# Shaping a nanobody for an acidic helix and a strand edge

How does a binder grip a surface where carboxylates surround a small hydrophobic patch? Burying a charge is costly unless it finds a partner, while nonpolar groups need a close fit. The heavy-metal-associated protein from Halomicrobium poses this problem at a site made of an acidic helix, a neighboring strand edge and the end of its chain. All structures and binding outcomes here are computational predictions, not measurements.

Target sequence, possibly one domain of the protein: MSKFIIDVDGMVCRNCEEMVEEEIANQCCIETVAADAPADEVAVAGPVSAIESVVETIESLGYTVED

Starting nanobody: QVQLQESGGGLVAAGGSLRLSCAASGNIAGVSSMGWYRQAPGKERELVASIVSNRKKVYADSVKGRFTISRDNAKNTVYLAMASLKPEDTAVYYCAAFESERDPDTGVPYPVAAYWGQGTQVTVSS

Backbone model:
Amino acid sequence: MSKFIIDVDGMVCRNCEEMVEEEIANQCCIETVAADAPADEVAVAGPVSAIESVVETIESLGYTVED
Amino acid sequence: QVQLQESGGGLVAAGGSLRLSCAASGNIAGVSSMGWYRQAPGKERELVASIVSNRKKVYADSVKGRFTISRDNAKNTVYLAMASLKPEDTAVYYCAAFESERDPDTGVPYPVAAYWGQGTQVTVSS
């Protein structure tokens, strides 16, 4: 289990944070997720095997994962 | 079938900097992510930083803002620039590469193979 941070552009309100959190939390084996729109970050606790899926989920919602 | 060659570890004073390199060779067409992991004595191996889909960067919360991962796609090499090093960063650092496939029904990527380097020691003196 790892705690990792993803830089995300485009989240502008609490509804955006909640949508991101809900979609990531629905994935297998995610323990916690917290989206912080003012910080442009999503923090996830989960298996490292989920990293690619989490990144793709964020982009599928229309937000940009920063390089 | 993927070989990983690490370099750049060593001893450094607290507050110092190091840069790790990992060159990948072999059958790398299926590799979807590369990154750095570390293992300190008595602890489990943990994520440090990863590049997924060849450009998207993910960091452990403990190194965010201090470490930078980057990739030279032409050389199939990933780098970890480590700054503001602390004694807590002392560990063996491993390069890893992962192959993923997609579930044909959902499109969700899942890992099917992992490749690891031999590790390089980083020691941060106080």

Residues are numbered sequentially along each chain, with no antibody numbering scheme. Every edit is to the binder, and each variant is built on and compared with the running best.

## The rim of the site

Arg55His, in CDR2, makes the modelled interaction stronger. The arginine only grazes target Asp67, whereas the histidine rests against it. A compact ring may settle more readily at this chain end than a long, flexible side chain. The edit is carried forward.

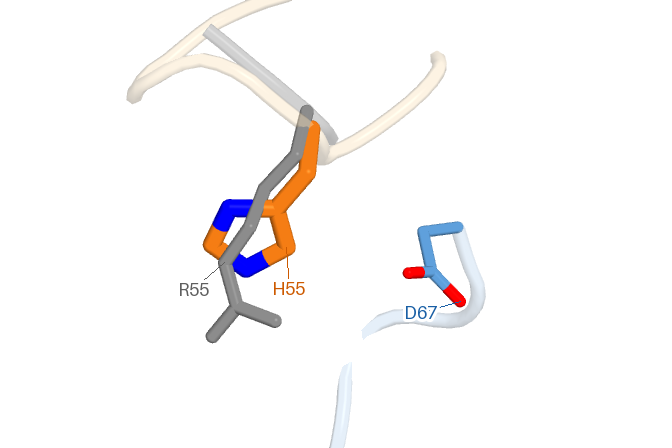
Arg55His beside target Asp67, with the old side chain gray, the new one orange and target residues blue, as in the other close-ups. Each close-up shows one of several predicted models, with close polar atoms joined by dashes; some don't hold up in repeat predictions, and the text doesn't count them.

Pro111Leu, in CDR3, is heavily disfavored by the calculation. The proline lies against target Ser49, and with leucine the binder can no longer be placed reliably. The ring may hold the loop in shape, or leucine may be too large.

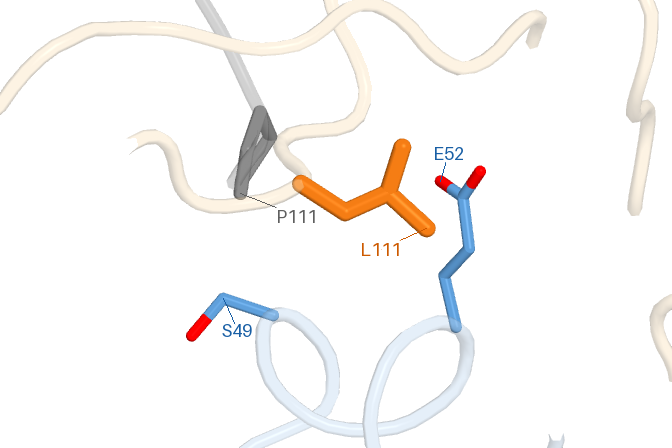
Pro111Leu laid onto the earlier design's pose, near target Ser49 and Glu52.

With Val108Arg, also in CDR3, the modelled interaction gets much stronger. Valine hardly reaches target Ser53, but arginine extends to target Gln27. Meanwhile, binder Val52 leans toward target Glu52 and away from target Val55. Added reach and a positive charge plausibly suit this acidic protein, although no new salt bridge appears. This variant becomes the running best.

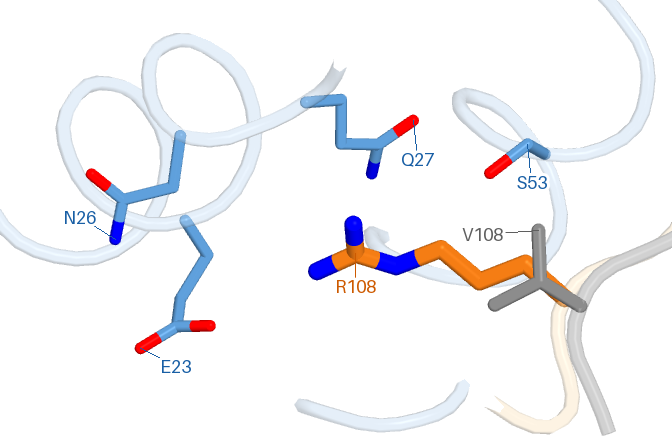
Val108Arg with target Glu23, Asn26, Gln27 and Ser53.

## The face of the helix

Val31Ile, in CDR1, leaves the modelled interaction essentially unchanged. Neither side chain keeps a steady contact with the target, so the extra methylene has little to act on. Valine stays.

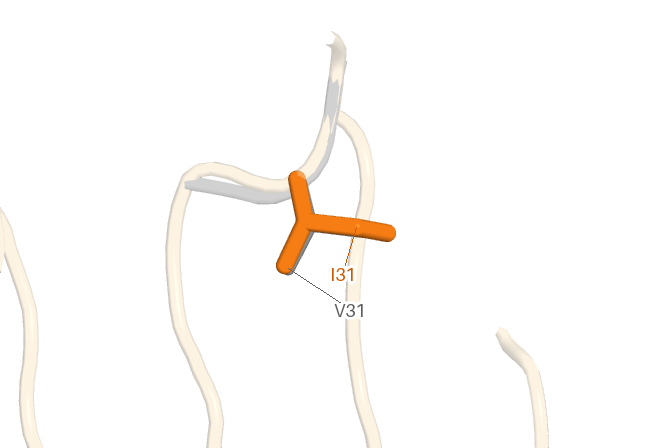
Val31Ile, with no target residue close enough to be drawn.

The calculation strongly disfavors Val52Pro in CDR2. The valine sits against target Glu52, and the proline variant has no dependable binding geometry. Proline removes a backbone NH and restricts the chain, which could distort the start of the loop.

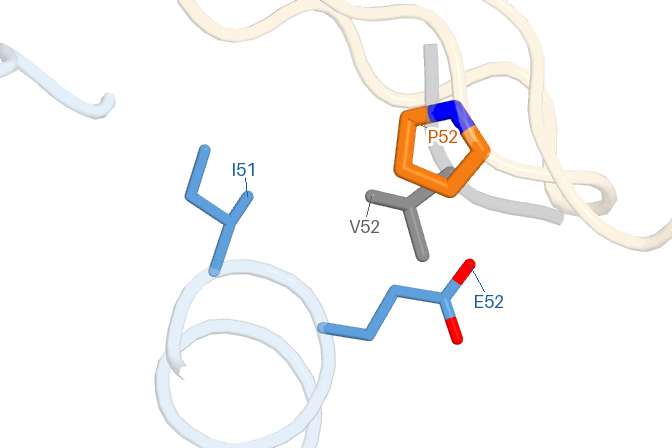
Val52Pro near target Ile51 and Glu52.

Ser32Lys, in CDR1, makes the modelled interaction much weaker. Serine donates a hydrogen bond to target Glu52, while lysine only brushes that residue. Binder Val52 regains contact with target Val55, evidently without making up the loss. Opposite charges need the right spacing, and lysine is probably too long to pair where a short hydroxyl fits.

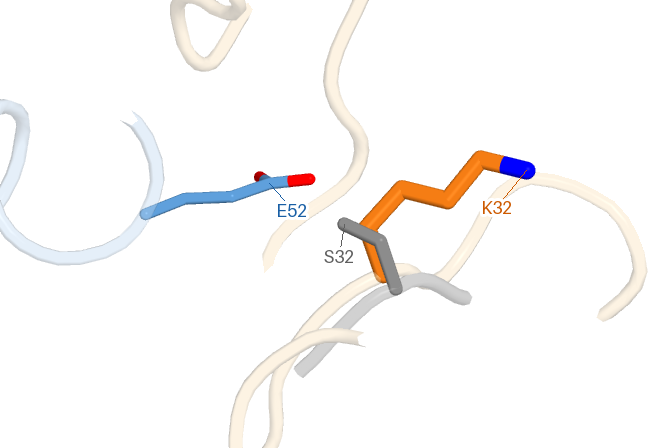
Ser32Lys beside target Glu52.

Val58Thr + Pro109Val is also strongly disfavored. In CDR2, Val58 nestles among target Phe4, Ile6 and Ile51; in CDR3, Pro109 covers target Glu52, Ser53 and Glu56. The variant yields no trustworthy pose. A hydroxyl in the hydrophobic patch or a loosened loop could be responsible, and the pair cannot tell us which.

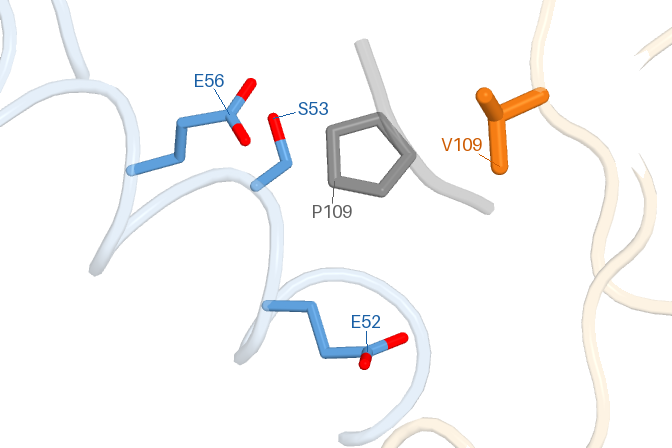
Pro109Val laid onto the earlier design's pose, with target Glu52, Ser53 and Glu56.

Ser53Asp + Ala114Ser, in CDR2 and CDR3 respectively, strengthens the modelled interaction. Neither original residue touches the target steadily, nor does the new Ser114, and Asp53 brings a like charge near target Glu52. Binder Val52 does recover its contact with target Val55, but the contacts do not really explain the gain, and neither edit can be credited alone. Both join the running best.

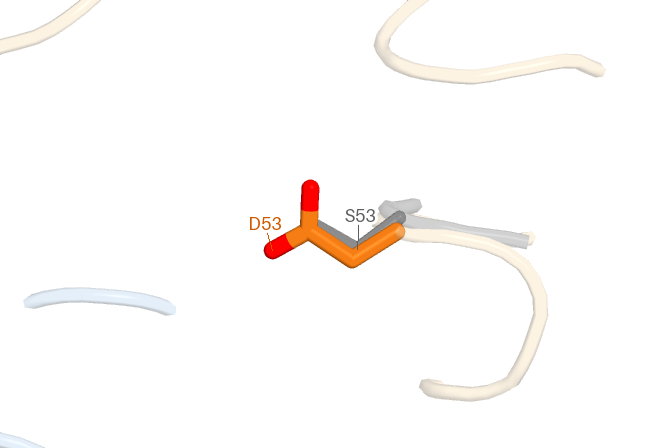
Ser53Asp, with no target residue close enough to be drawn.

## Between the helix and the chain end

Reversing the first edit with His55Arg makes no appreciable difference to the calculation. Histidine's contact with target Asp67 disappears, and arginine finds no steady replacement. The earlier advantage of histidine therefore seems to depend on the rest of the binder. His55 is retained.

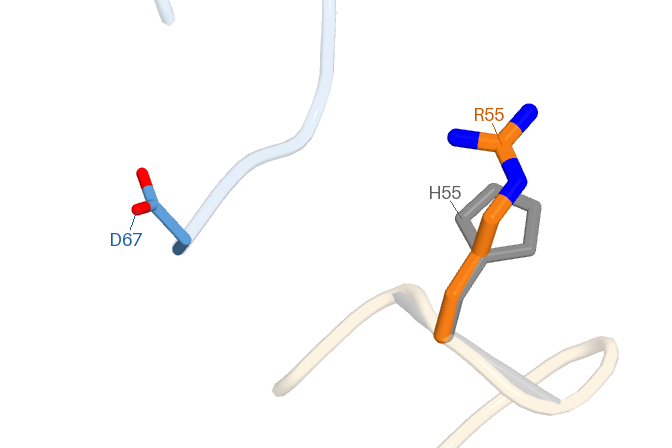
His55Arg near target Asp67.

Lys56Tyr, in CDR2, weakens the modelled interaction sharply. Lysine lies along target Val55, Glu59 and Val65 and forms a salt bridge with that glutamate. Tyrosine touches the same residues but offers only a neutral hydrogen bond, and binder Asp53 now also approaches the like charge of target Glu56. Losing the ion pair is the likely main cost.

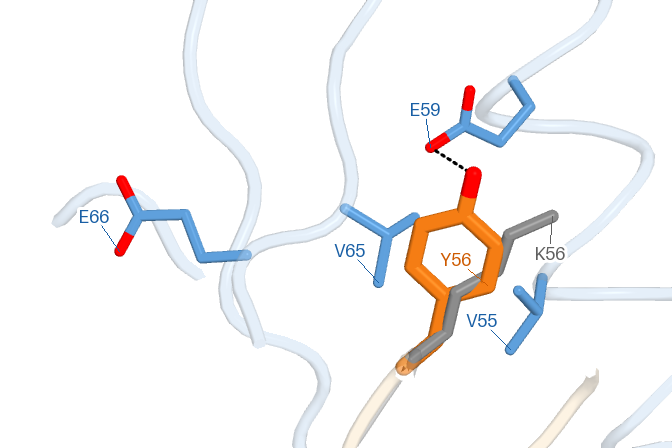
Lys56Tyr among target Val55, Glu59, Val65 and Glu66.

For Tyr59Asp + Pro109Leu, the modelled interaction is far weaker. Binder Tyr59, in CDR2, makes a backbone-to-backbone hydrogen bond with target Ile5, and Pro109 lies on the helix. With both replaced, no pose emerges with confidence. Either added negative charge or loss of the proline ring might be at fault.

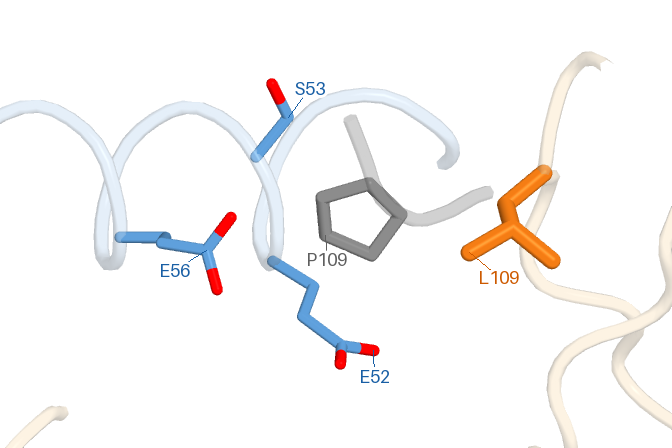
Pro109Leu laid onto the earlier design's pose, with target Glu52, Ser53 and Glu56.

Lys56His is disfavored by a wide margin. Histidine still meets target Val55 and Val65 and hydrogen-bonds to the backbone of the latter, but lysine's salt bridge to target Glu59 is gone. Shorter and mostly neutral, histidine apparently cannot serve as that acid's partner.

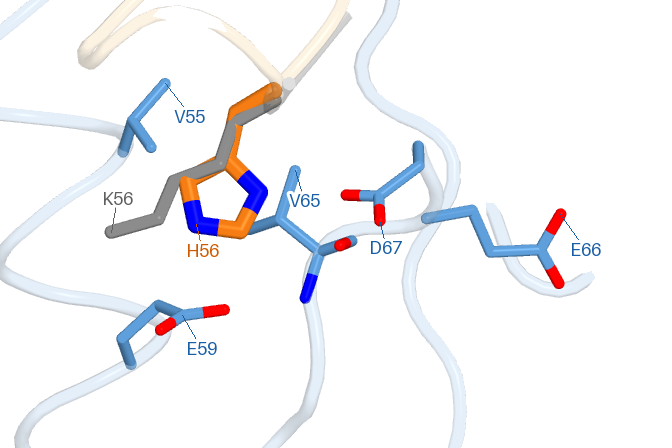
Lys56His with target Val55, Glu59, Val65, Glu66 and Asp67.

Ser32Ala + Lys57Arg gives a weaker modelled interaction. In CDR2, arginine keeps lysine's contact with target Asp67 and adds a hydrogen bond to its backbone. In CDR1, alanine gives up serine's hydrogen bond to target Glu52. That loss would fit the Ser32Lys result, although the two edits here are not separated.

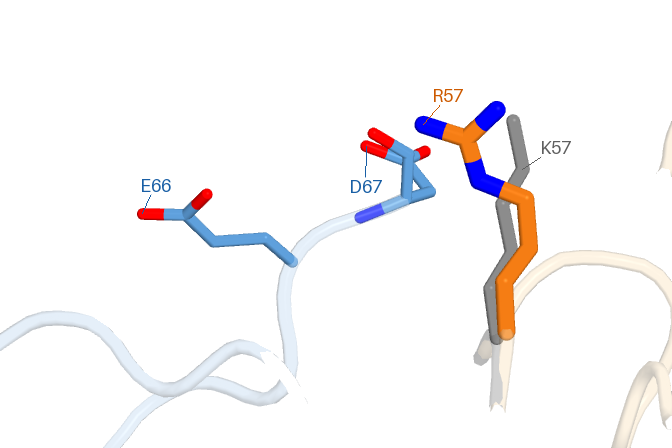
Lys57Arg beside target Glu66 and Asp67.

## The strand edge and its surroundings

Tyr59Asp + Arg108Lys comes out heavily disfavored. Asp59 preserves the backbone bond to target Ile5. Lysine trades arginine's contacts with target Gln27 and Ser53 for a hydrogen bond to target Thr57, and binder Pro111 leaves target Ser49. CDR3 may have shifted, or the new carboxylate may sit poorly near an acidic target; either edit could account for the drop.

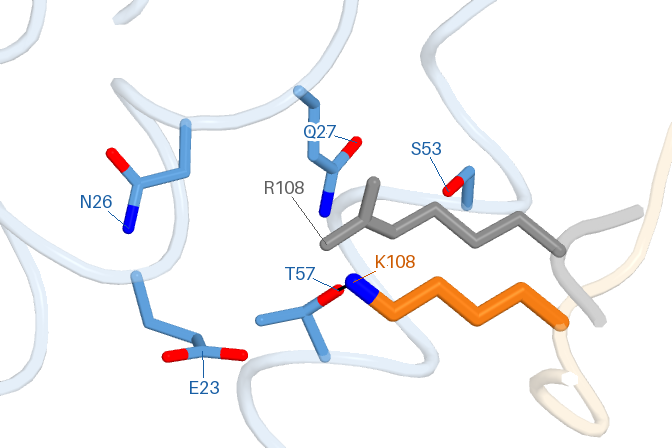
Arg108Lys with target Glu23, Asn26, Gln27, Ser53 and Thr57.

With Tyr59Leu + Gly107Ser, the modelled interaction holds about level. Leucine keeps the backbone bond to target Ile5, and in CDR3 serine, like glycine, only skims target Glu56. Since position 59 binds through its main chain, the aromatic ring appears dispensable. The running best stays as it is.

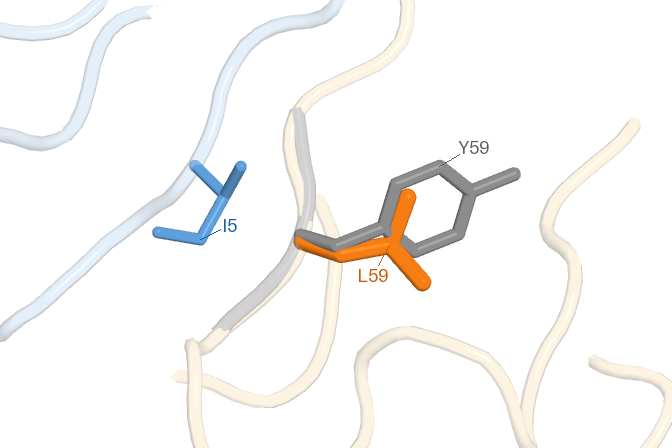
Tyr59Leu beside target Ile5.

Lys56Leu makes the modelled interaction much weaker, and the pose becomes uncertain. Leucine could in principle mimic lysine's nonpolar contact with target Val55 and Val65, but it offers target Glu59 nothing. As with tyrosine and histidine, the missing charge is a plausible cause.

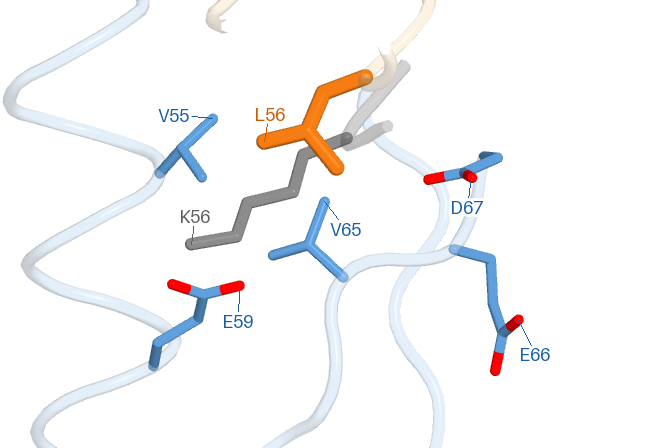
Lys56Leu with target Val55, Glu59, Val65, Glu66 and Asp67.

The calculation also strongly disfavors Lys56Val + Ser100Glu, for which it finds no reliable arrangement. Valine cannot form the salt bridge to target Glu59, and in CDR3 a hydroxyl bonded to target Glu52 becomes a carboxylate that would repel it. Both changes look costly, but their shares are unknown.

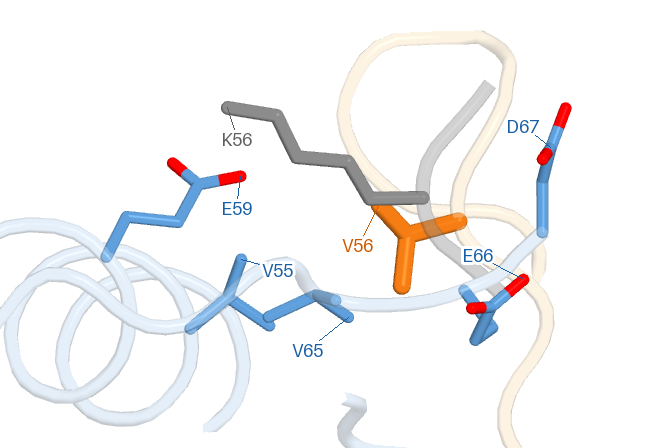
Lys56Val with target Val55, Glu59, Val65, Glu66 and Asp67.

Val58Ile weakens the modelled interaction. Isoleucine retains valine's contacts with target Phe4, Ile6 and Ile51 and also reaches target Val55, but binder Val52 and Lys56 both lose touch with that residue. The added bulk seems to displace its neighbors, so valine remains.

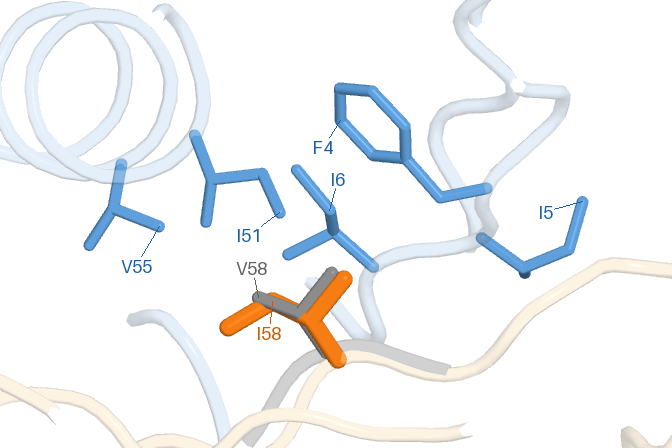
Val58Ile among target Phe4, Ile5, Ile6, Ile51 and Val55.

## The assembled interface

The best design carries Ser53Asp + Arg55His + Val108Arg + Ala114Ser. Its interface is predicted with confidence, and its modelled interaction is much stronger than that of the starting nanobody.

Final sequence: QVQLQESGGGLVAAGGSLRLSCAASGNIAGVSSMGWYRQAPGKERELVASIVDNHKKVYADSVKGRFTISRDNAKNTVYLAMASLKPEDTAVYYCAAFESERDPDTGRPYPVASYWGQGTQVTVSS

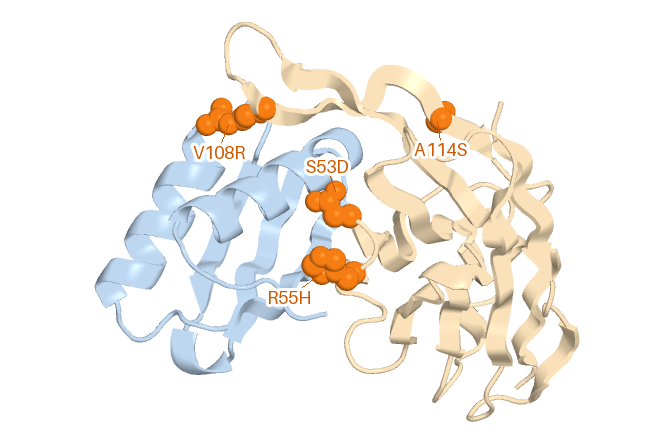
The final complex, with the target pale blue, the binder pale orange and side chains that differ from the start as orange spheres.

## What this target wants from a binder

The predictions favor a precise partner for each helix acid. Binder Lys56 supplies a nonpolar stem and a charged tip for target Glu59, and every replacement tried is strongly disfavored. The short hydroxyls of binder Ser32 and Ser100 meet target Glu52, while binder Arg102, never varied, pairs with target Glu56. At the rim, the long arginine at binder position 108 gives the largest single-step predicted gain.

For the hydrophobic patch, the calculation prefers a snug valine at binder position 58, with the unedited framework residues Leu47 and Tyr37 covering adjacent nonpolar surface. Binder positions 59 and 61 hold the target's strand edge through their backbones, and binder Lys64 pairs with target Asp7 and Glu41.

The predictions argue against neutral residues at binder position 56, lysine at 32, extra bulk at 58 and proline at 52. They favor keeping Pro111 and, on evidence from paired edits only, keeping Pro109 and avoiding acids at 59 and 100. Charge is best judged locally, since binder Asp53 is tolerated near a target glutamate while a positive side chain that misses its partner can weaken the modelled interaction.